An isoleucine on a loop between two cysteines lay at the heart of this site, with acidic residues on one flank. The target was the copper A binding domain-containing protein of cytochrome oxidase subunit II from Acidobacteriota, and the binder was a helical minibinder of 94 residues. Every structure and binding effect described here came from computation, and none was measured.

Target: MRKTIFFTFLGLLSLAEALGCRSGATEHIKVTMKKYSFDPAVIRVKSGDTVELEVSSADVQHGFSVPRLGIKEPVQPGTPAKITFKAPAKGEYGIECSVICGPHHEDMQAKLVVE

Starting binder: SFVQEINDFQSRYSRQFRRYMRPRRRKLREYEEKLKSGKISEEEYEEARRPYEIIKEIFYIEAKILILEKLIRAIREGRPSPSEIRQVIPILLQ

Predicted complex (target, then binder):
Amino acid sequence: MRKTIFFTFLGLLSLAEALGCRSGATEHIKVTMKKYSFDPAVIRVKSGDTVELEVSSADVQHGFSVPRLGIKEPVQPGTPAKITFKAPAKGEYGIECSVICGPHHEDMQAKLVVE
Amino acid sequence: SFVQEINDFQSRYSRQFRRYMRPRRRKLREYEEKLKSGKISEEEYEEARRPYEIIKEIFYIEAKILILEKLIRAIREGRPSPSEIRQVIPILLQ
Repeated sequence: MRKTIFFTFLGLLSLAEALGCRSGATEHIKVTMKKYSFDPAVIRVKSGDTVELEVSSADVQHGFSVPRLGIKEPVQPGTPAKITFKAPAKGEYGIECSVICGPHHEDMQAKLVVE
Repeated sequence: SFVQEINDFQSRYSRQFRRYMRPRRRKLREYEEKLKSGKISEEEYEEARRPYEIIKEIFYIEAKILILEKLIRAIREGRPSPSEIRQVIPILLQ
């Protein structure tokens, strides 16, 4: 009796997911890093979308990092970094500079807001 | 790779420093509120802020010293390629 209910429930859940889920869109976002900020400082994306970031530096070497997502990429002046990821569950994810770029390096923070 | 080692070090060190500075930044925000409300002068605010700024400068200098030590040790061990050295040197000079 429980095995039959489990199988039926699992089948219905799978069908509902197939009918209700569209492939996520691809979001293209440009980010500029400089001493000591990100532009934009808030990046808004939809959960499940493929996010393609183009991250450039306006001055010195920086690092684009989203620790909760395991993202860490150096960003050289003159050579934008391309970063691709699947937008995770809804929430706020900290963005920080991972290269020590100057005395105010610790102030260099932004947010990834997943809606 | 050696470049990844330096990047990992910078991330860990930066997060430790941010954690260290969090209560100090919170304290400084209290002084900012007093300045806005007229309870302290600009001179009193700057006196409170000065140690915070000095600590940031010391942290930055220490970080570069530690990266340089890692680079020197790695070079003596024959580990980094010329390309890896070229990627790390700008971090020390910026």

That isoleucine, the target's I100, began against the binder's Q10, Y13, Y60 and A63. The binder's R18, R25 and K56 paired with the target's acids E96, E106 and D107, while its I91 and Q94 met the target's Q61. Each trial was built on the running best and compared with it. Below, mutated residues are always the binder's, and the residues they touch are the target's.

Trial 1 combined A63→G in helix 2 with I91→L in helix 3, where the old side chains had rested on I100 and Q61 respectively. Predicted affinity was higher, and both mutations were carried forward. L91 still met Q61, and G63 only grazed I100. The binder's S11 gained a backbone hydrogen bond with S98 while its S14 lost a hydrogen bond to H105, suggesting a small reseating that cannot be credited to either mutation alone.

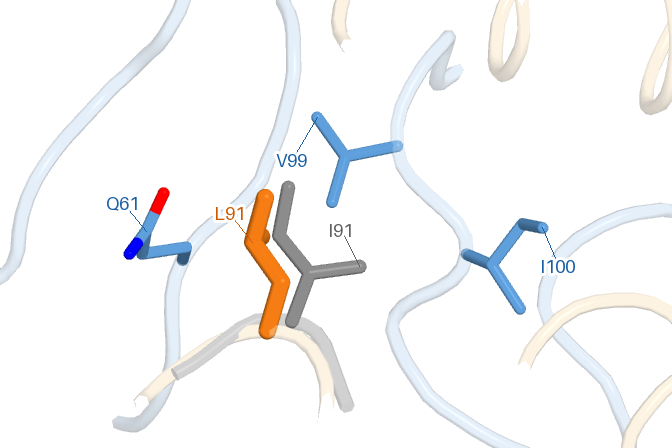
I91→L beside the target's Q61, V99 and I100, with the old side chain gray, the new one orange and the target's residues blue. Throughout, dashed lines are the polar contacts of just the one model drawn; the text counts only contacts that most of the models share.

Trial 2 made S14→G and R18→N in helix 1. S14 had brushed C97, S98, I100 and H105; R18 had formed a salt bridge with E96 and hydrogen bonds to the backbone of C97, H105 and E106. The predicted loss was large, and the binder could not be placed reliably. Asparagine lacks arginine's reach and charge, and glycine may also have loosened the helix.

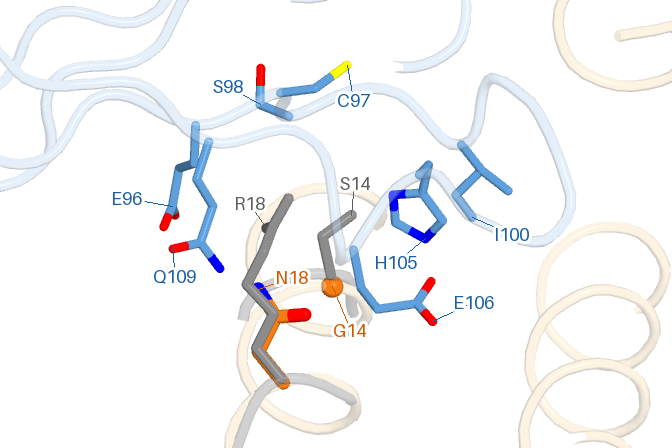
R18→N and S14→G, overlaid on the earlier pose, near the target's E96, C97, H105 and E106.

In trial 3, N7→Y and Q10→W replaced a residue that skimmed K72 and P74 and one that lay against V99 and I100, hydrogen-bonding to the I100 backbone. Predicted affinity decreased sharply, leaving the pose uncertain. The large rings may have crowded helix 1 off the loop.

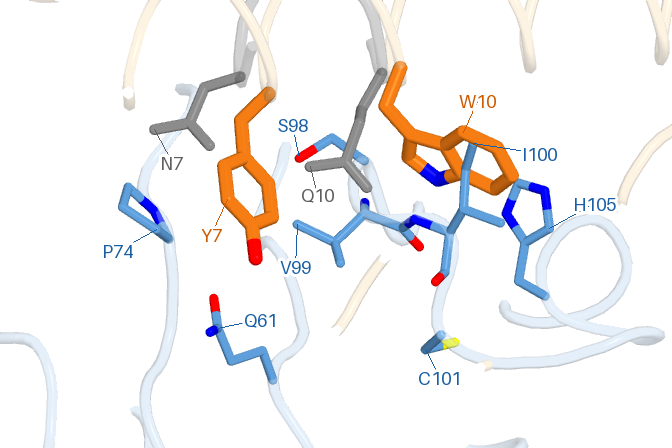
Q10→W and N7→Y, overlaid on the earlier pose, near the target's P74, V99 and I100.

Trial 4 paired Q10→E, at that same loop contact, with R15→E, where the arginine had lightly touched E96. Predicted affinity was lower. E10 kept glutamine's contacts, whereas E15 made no lasting ones. Added negative charge probably suited this acidic neighborhood poorly.

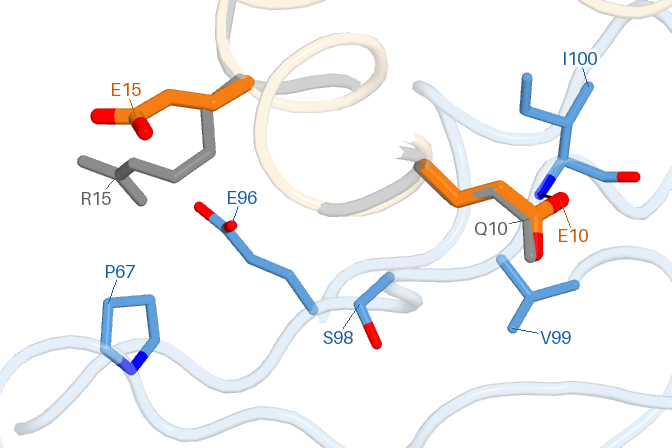
Q10→E and R15→E with the target's E96, V99 and I100.

Trial 5 brought S14→K, F17→M, K56→E and L91→V. The serine had sat near H105, the phenylalanine against E106 and the leucine against Q61, while the lysine had paired with D107. A large predicted loss followed, with no dependable pose. A long lysine in the narrow space at 14 and a reversed charge at 56 were both plausible causes.

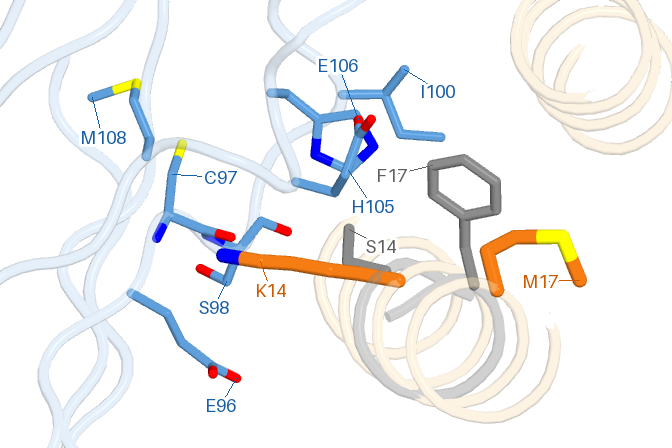
S14→K and F17→M, overlaid on the earlier pose, near the target's S98, H105 and E106.

Trial 6 put K56→E, at the D107 salt bridge, together with G63→L, where glycine had just reached I100. Predicted affinity was much lower and the binding mode unresolved. Glutamate would face a like charge, and leucine may have overfilled a space that had accepted alanine and glycine.

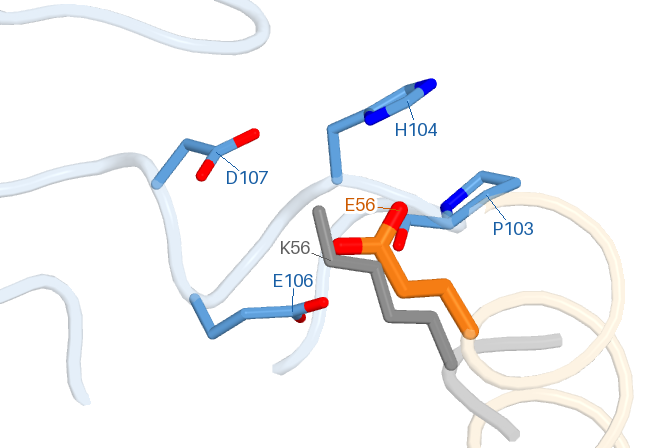
K56→E beside the target's H104, E106 and D107.

For trial 7 the mutations were R25→L and Q94→R. R25 had been marginally in touch with D107, and the terminal Q94 had nestled against V60 and Q61, hydrogen-bonding to the Q61 backbone. The result was a large predicted loss and an unreliable pose. Leucine removed a positive charge near the acids, and arginine perhaps fitted poorly where the shorter amide had sat.

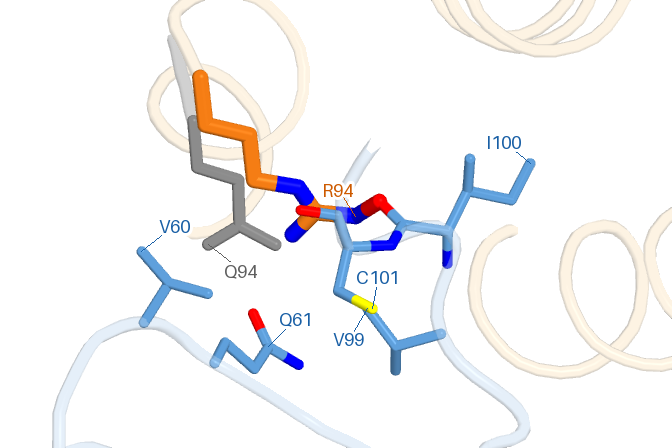
Q94→R beside the target's V60, Q61 and I100.

Trial 8 combined Q10→Y, F17→K, R25→N and Q94→I, whose old residues had touched V99 and I100, E106, D107, and V60 and Q61 respectively. Predicted affinity decreased steeply, and no convincing complex emerged. Losing both glutamines, each bonded to target backbone, was a likely contributor.

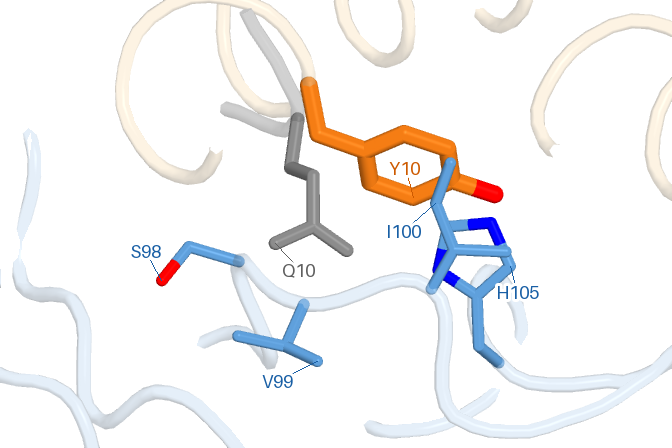
Q10→Y, overlaid on the earlier pose, near the target's S98, V99 and I100.

Trial 9 introduced S11→Y in helix 1 and E57→Y in helix 2. S11 had touched K72 and shared a backbone hydrogen bond with S98; E57 had only brushed P103. There was a predicted gain, and this became the running best. Y11 kept the backbone bond and spread over S65, K72 and S98, while Y57 settled against P103. Aromatic rings pack well with proline, and either tyrosine may have helped by covering more surface.

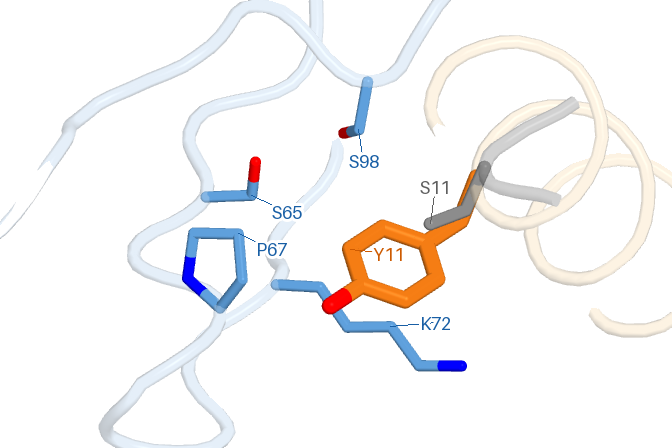
S11→Y among the target's S65, P67, K72 and S98.

Trial 10 tried Y11→W, at the patch of S65, K72 and S98, with S14→A, where serine had lightly touched C97 through I100 and H105. Predicted affinity decreased. W11 retained the S98 backbone bond and hydrogen-bonded to S65, while A14 grazed only C97 and H105. The missing serine hydroxyl may have mattered, though the contacts gave no clear explanation.

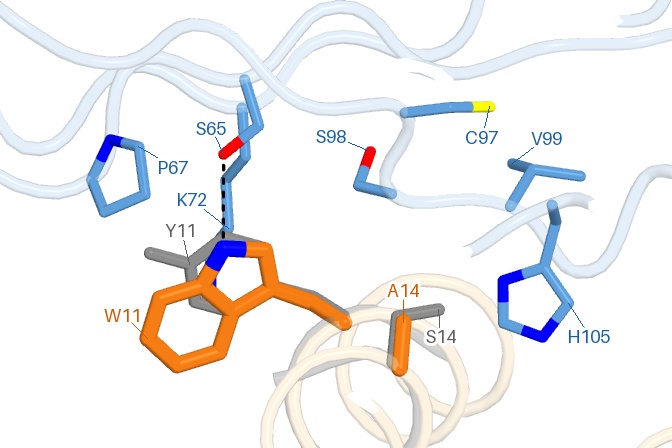
Y11→W and S14→A with the target's S65, K72, S98 and H105.

Trial 11 made N7→L, Y11→A, F17→V and P80→A. N7 had skimmed P74, Y11 had covered S65, K72 and S98, and F17 had leaned on H105 and E106; P80, in a loop, had no consistent partner. Predicted affinity increased, and all four passed into the running best. L7 now packed against P74, a natural nonpolar pairing. A11 kept only the S98 backbone bond, and V17 scarcely reached E106. Meanwhile the binder's S14 regained its hydrogen bond to H105 and its R18 reached Q109, so shedding two rings may have let helix 1 seat better.

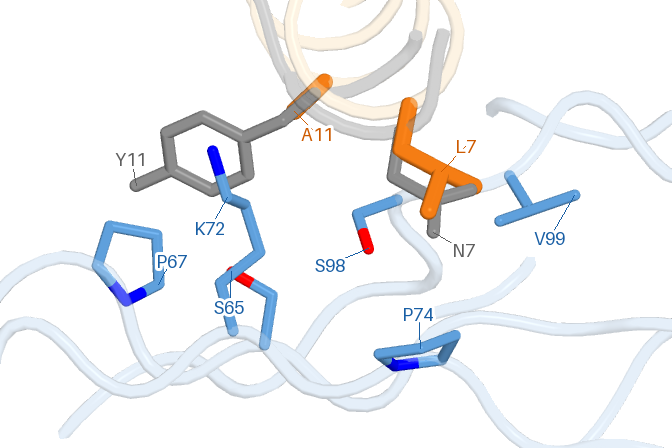
Y11→A and N7→L with the target's K72, P74 and S98.

In trial 12, Q10→H and Y60→H altered the glutamine bonded to the I100 backbone and the tyrosine lying across I100, G102 and P103. Predicted affinity was far lower, with the placement in doubt. Histidine probably reproduced neither the flexible amide nor the broad ring.

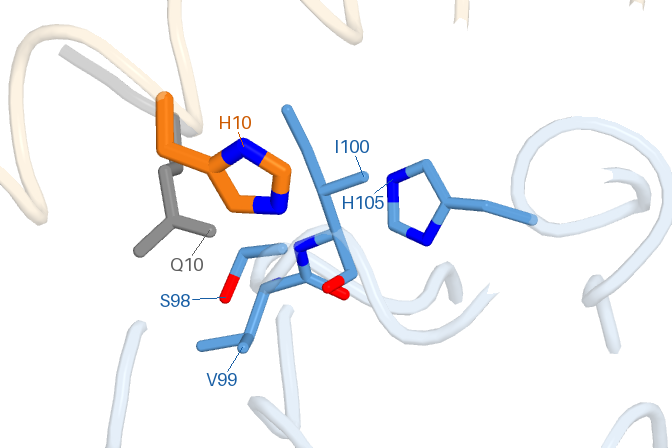
Q10→H, overlaid on the earlier pose, near the target's V99, I100 and H105.

Trial 13 combined L7→W, Y13→A, R15→D and L91→K, at residues that had rested on P74, I100, P67 and Q61 respectively. The predicted loss was large. W7 spread across the target's G63, K72, E73, P74 and V99, K91 hydrogen-bonded to Q61, and D15 paired with K72 but sat close to E96. However, A13 hardly reached I100, the binder's Q10 lost its hold on I100, and its D8 lost a salt bridge with K72. The new contacts apparently could not make up for uncovering I100.

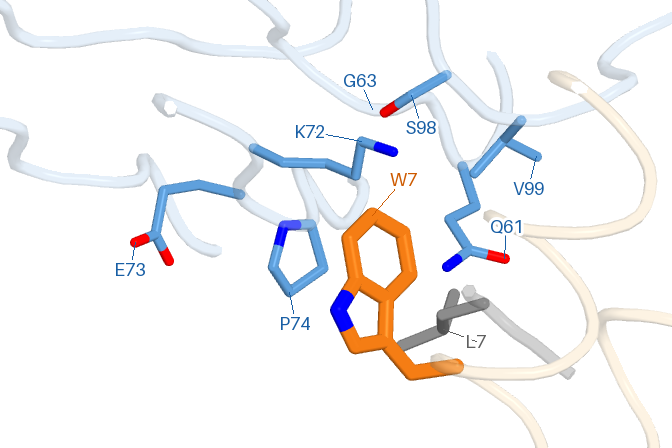
L7→W among the target's G63, K72, E73, P74 and V99.

Trial 14 made Y57→R, at the P103 contact, and L91→I, at the Q61 contact. Predicted affinity was lower. Both new residues kept those partners, but the binder's A11 lost its backbone bond with S98, and its K64 lost both packing and a backbone hydrogen bond at I100. The S98 bond had first appeared when leucine arrived at 91, hinting that this side chain's shape influenced how the binder sat.

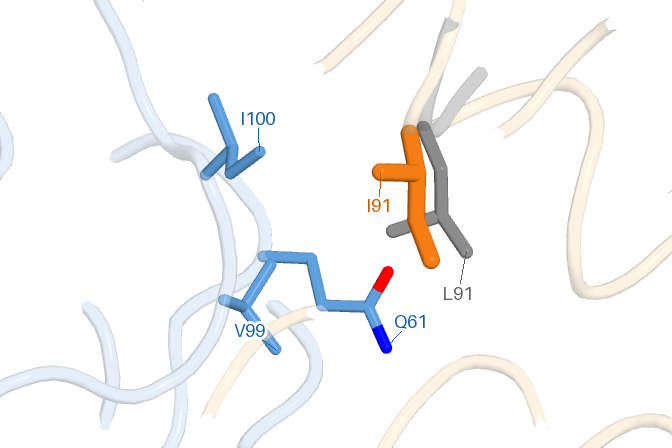
L91→I beside the target's Q61, V99 and I100.

Trial 15 paired Y52→L with K64→M in helix 2. Y52 had grazed E106 and D107, and K64 had lain along I100 and bonded to its backbone. This gave a predicted loss. L52 had no steady partner, and M64 kept the packing without the hydrogen bond, while the binder's E53 replaced its K56 in bonding to H104. Methionine's lack of an amino group may have been the cost.

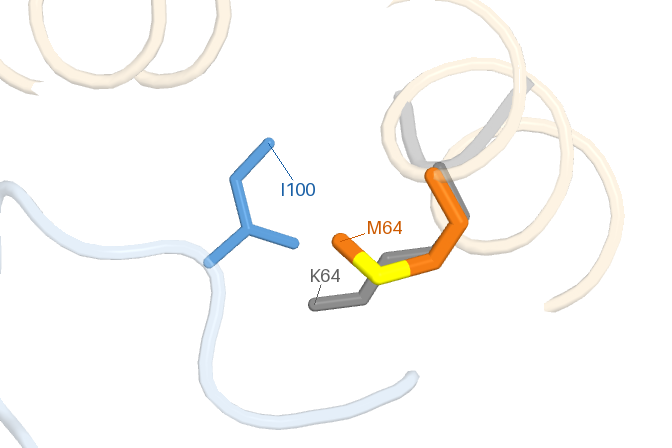
K64→M beside the target's I100.

Trial 16 brought A11→S, K56→E, K64→R and P90→N. A11 had held the S98 backbone bond, K56 had engaged H104, E106 and D107, K64 had held I100, and P90 had made no regular contact. Predicted affinity decreased. S11 kept its bond and touched K72, and N90 stayed clear. E56 still bonded to H104 but faced like charges at E106 and D107, R64 let go of I100, and the binder's Q94 lost a bond to the I100 backbone. Repulsion and a weaker grip on the loop probably outweighed a new hydrogen bond from the binder's Y52 to D107.

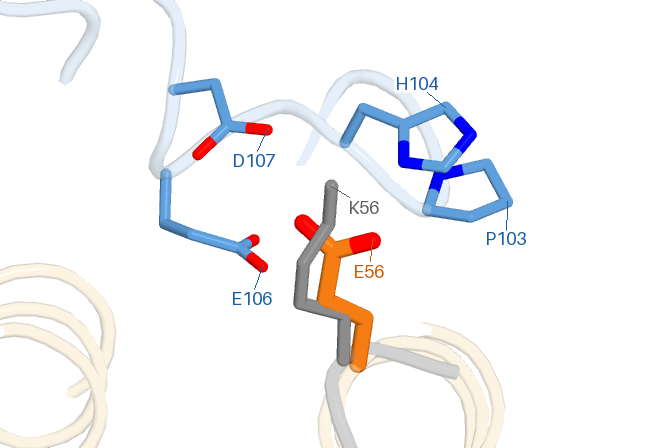
K56→E with the target's P103, H104, E106 and D107.

Trial 17 used Y57→K and Y60→R to replace the ring on P103 and the ring across I100, G102 and P103. Predicted affinity decreased greatly, and the complex had no trustworthy arrangement. Flexible, charged side chains were likely a poor cover for this nonpolar stretch.

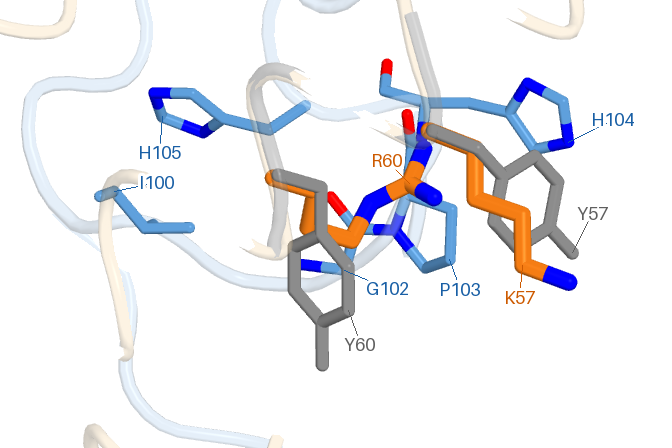
Y60→R and Y57→K, overlaid on the earlier pose, near the target's I100, G102 and P103.

Trial 18 combined L7→Q, A11→R, Y60→L and Q94→M. L7 had met P74, A11 had bonded with S98, Y60 had spanned I100 to P103, and Q94 had bonded to the backbone of Q61 and I100. A large predicted loss came with an ill-defined pose. Leucine offers less surface than tyrosine and methionine lacks glutamine's amide, though the causes could not be separated.

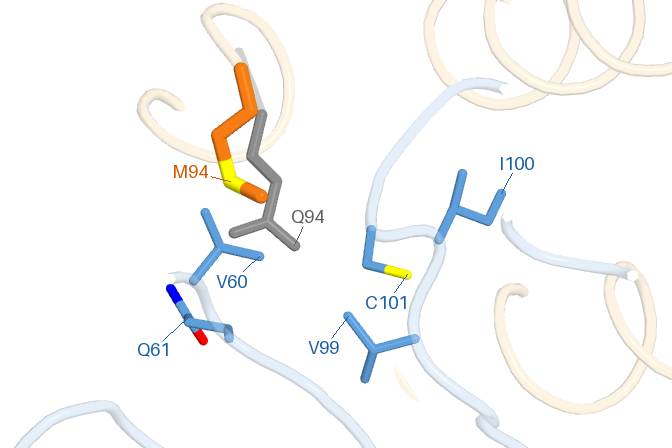
Q94→M, overlaid on the earlier pose, near the target's V60, Q61 and I100.

Trial 19 made R18→K, E53→D, K56→N and L91→K. R18 had paired with E96 and bonded to the backbone of C97, H105, E106 and M108. E53 had brushed H104, K56 had bonded to H104 and paired with D107, and L91 had touched Q61. Predicted affinity was much lower, and the pose could not be established. Lysine at 18 kept the charge but probably could not reproduce arginine's fan of hydrogen bonds, and asparagine at 56 could form no salt bridge.

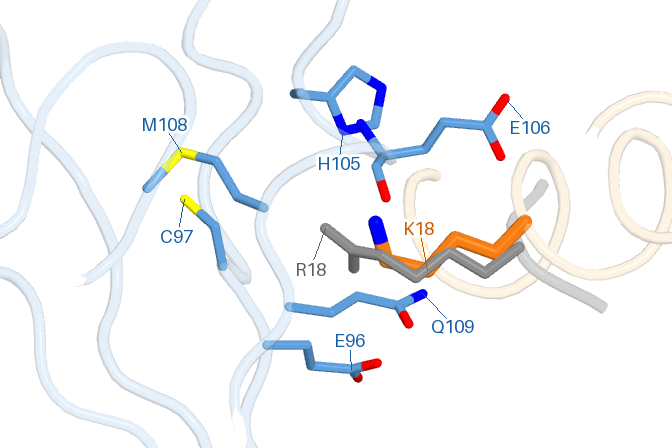
R18→K among the target's E96, C97, H105, E106 and M108.

The best design overall came from trial 11. It carried N7→L, S11→A, F17→V, E57→Y, A63→G, P80→A and I91→L relative to the start, with far higher predicted affinity and a confidently modelled interface.

Final binder: SFVQEILDFQARYSRQVRRYMRPRRRKLREYEEKLKSGKISEEEYEEARRPYEIIKYIFYIEGKILILEKLIRAIREGRASPSEIRQVIPLLLQ

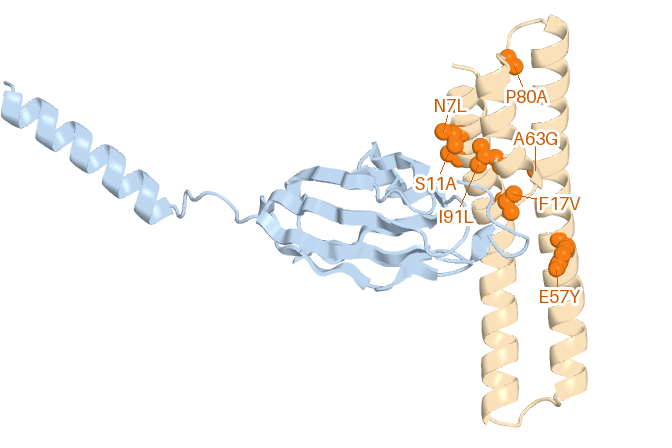
The whole final complex, with the target pale blue, the binder pale orange and the side chains that differ from the start as orange spheres.

Since every trial changed several residues, the preferences of single positions remain inferences. The predictions favored enclosing the target's loop from V99 to P103 with the binder's tyrosines at 13, 57 and 60, while its Q10, K64 and Q94 hydrogen-bonded to the I100 backbone. At the target's acidic flank they favored positive charge, with the binder's R18 joining E96 and the nearby backbone and its R25 and K56 facing D107. At the edges, they favored binder leucines at 7 and 91 against the target's P74 and Q61, and the binder's D8 opposite the target's K72. Binder position 14 suited a small hydroxyl beside the target's H105, 63 suited a very small residue, and 11 accepted alanine or tyrosine, both keeping the backbone bond with the target's S98. The predictions went against designs that put rings at binder position 10, bulk at 14 or 63, or acids at 15 or 56, and against those that replaced the binder's R18, Y60, K64 or Q94, even with similar side chains.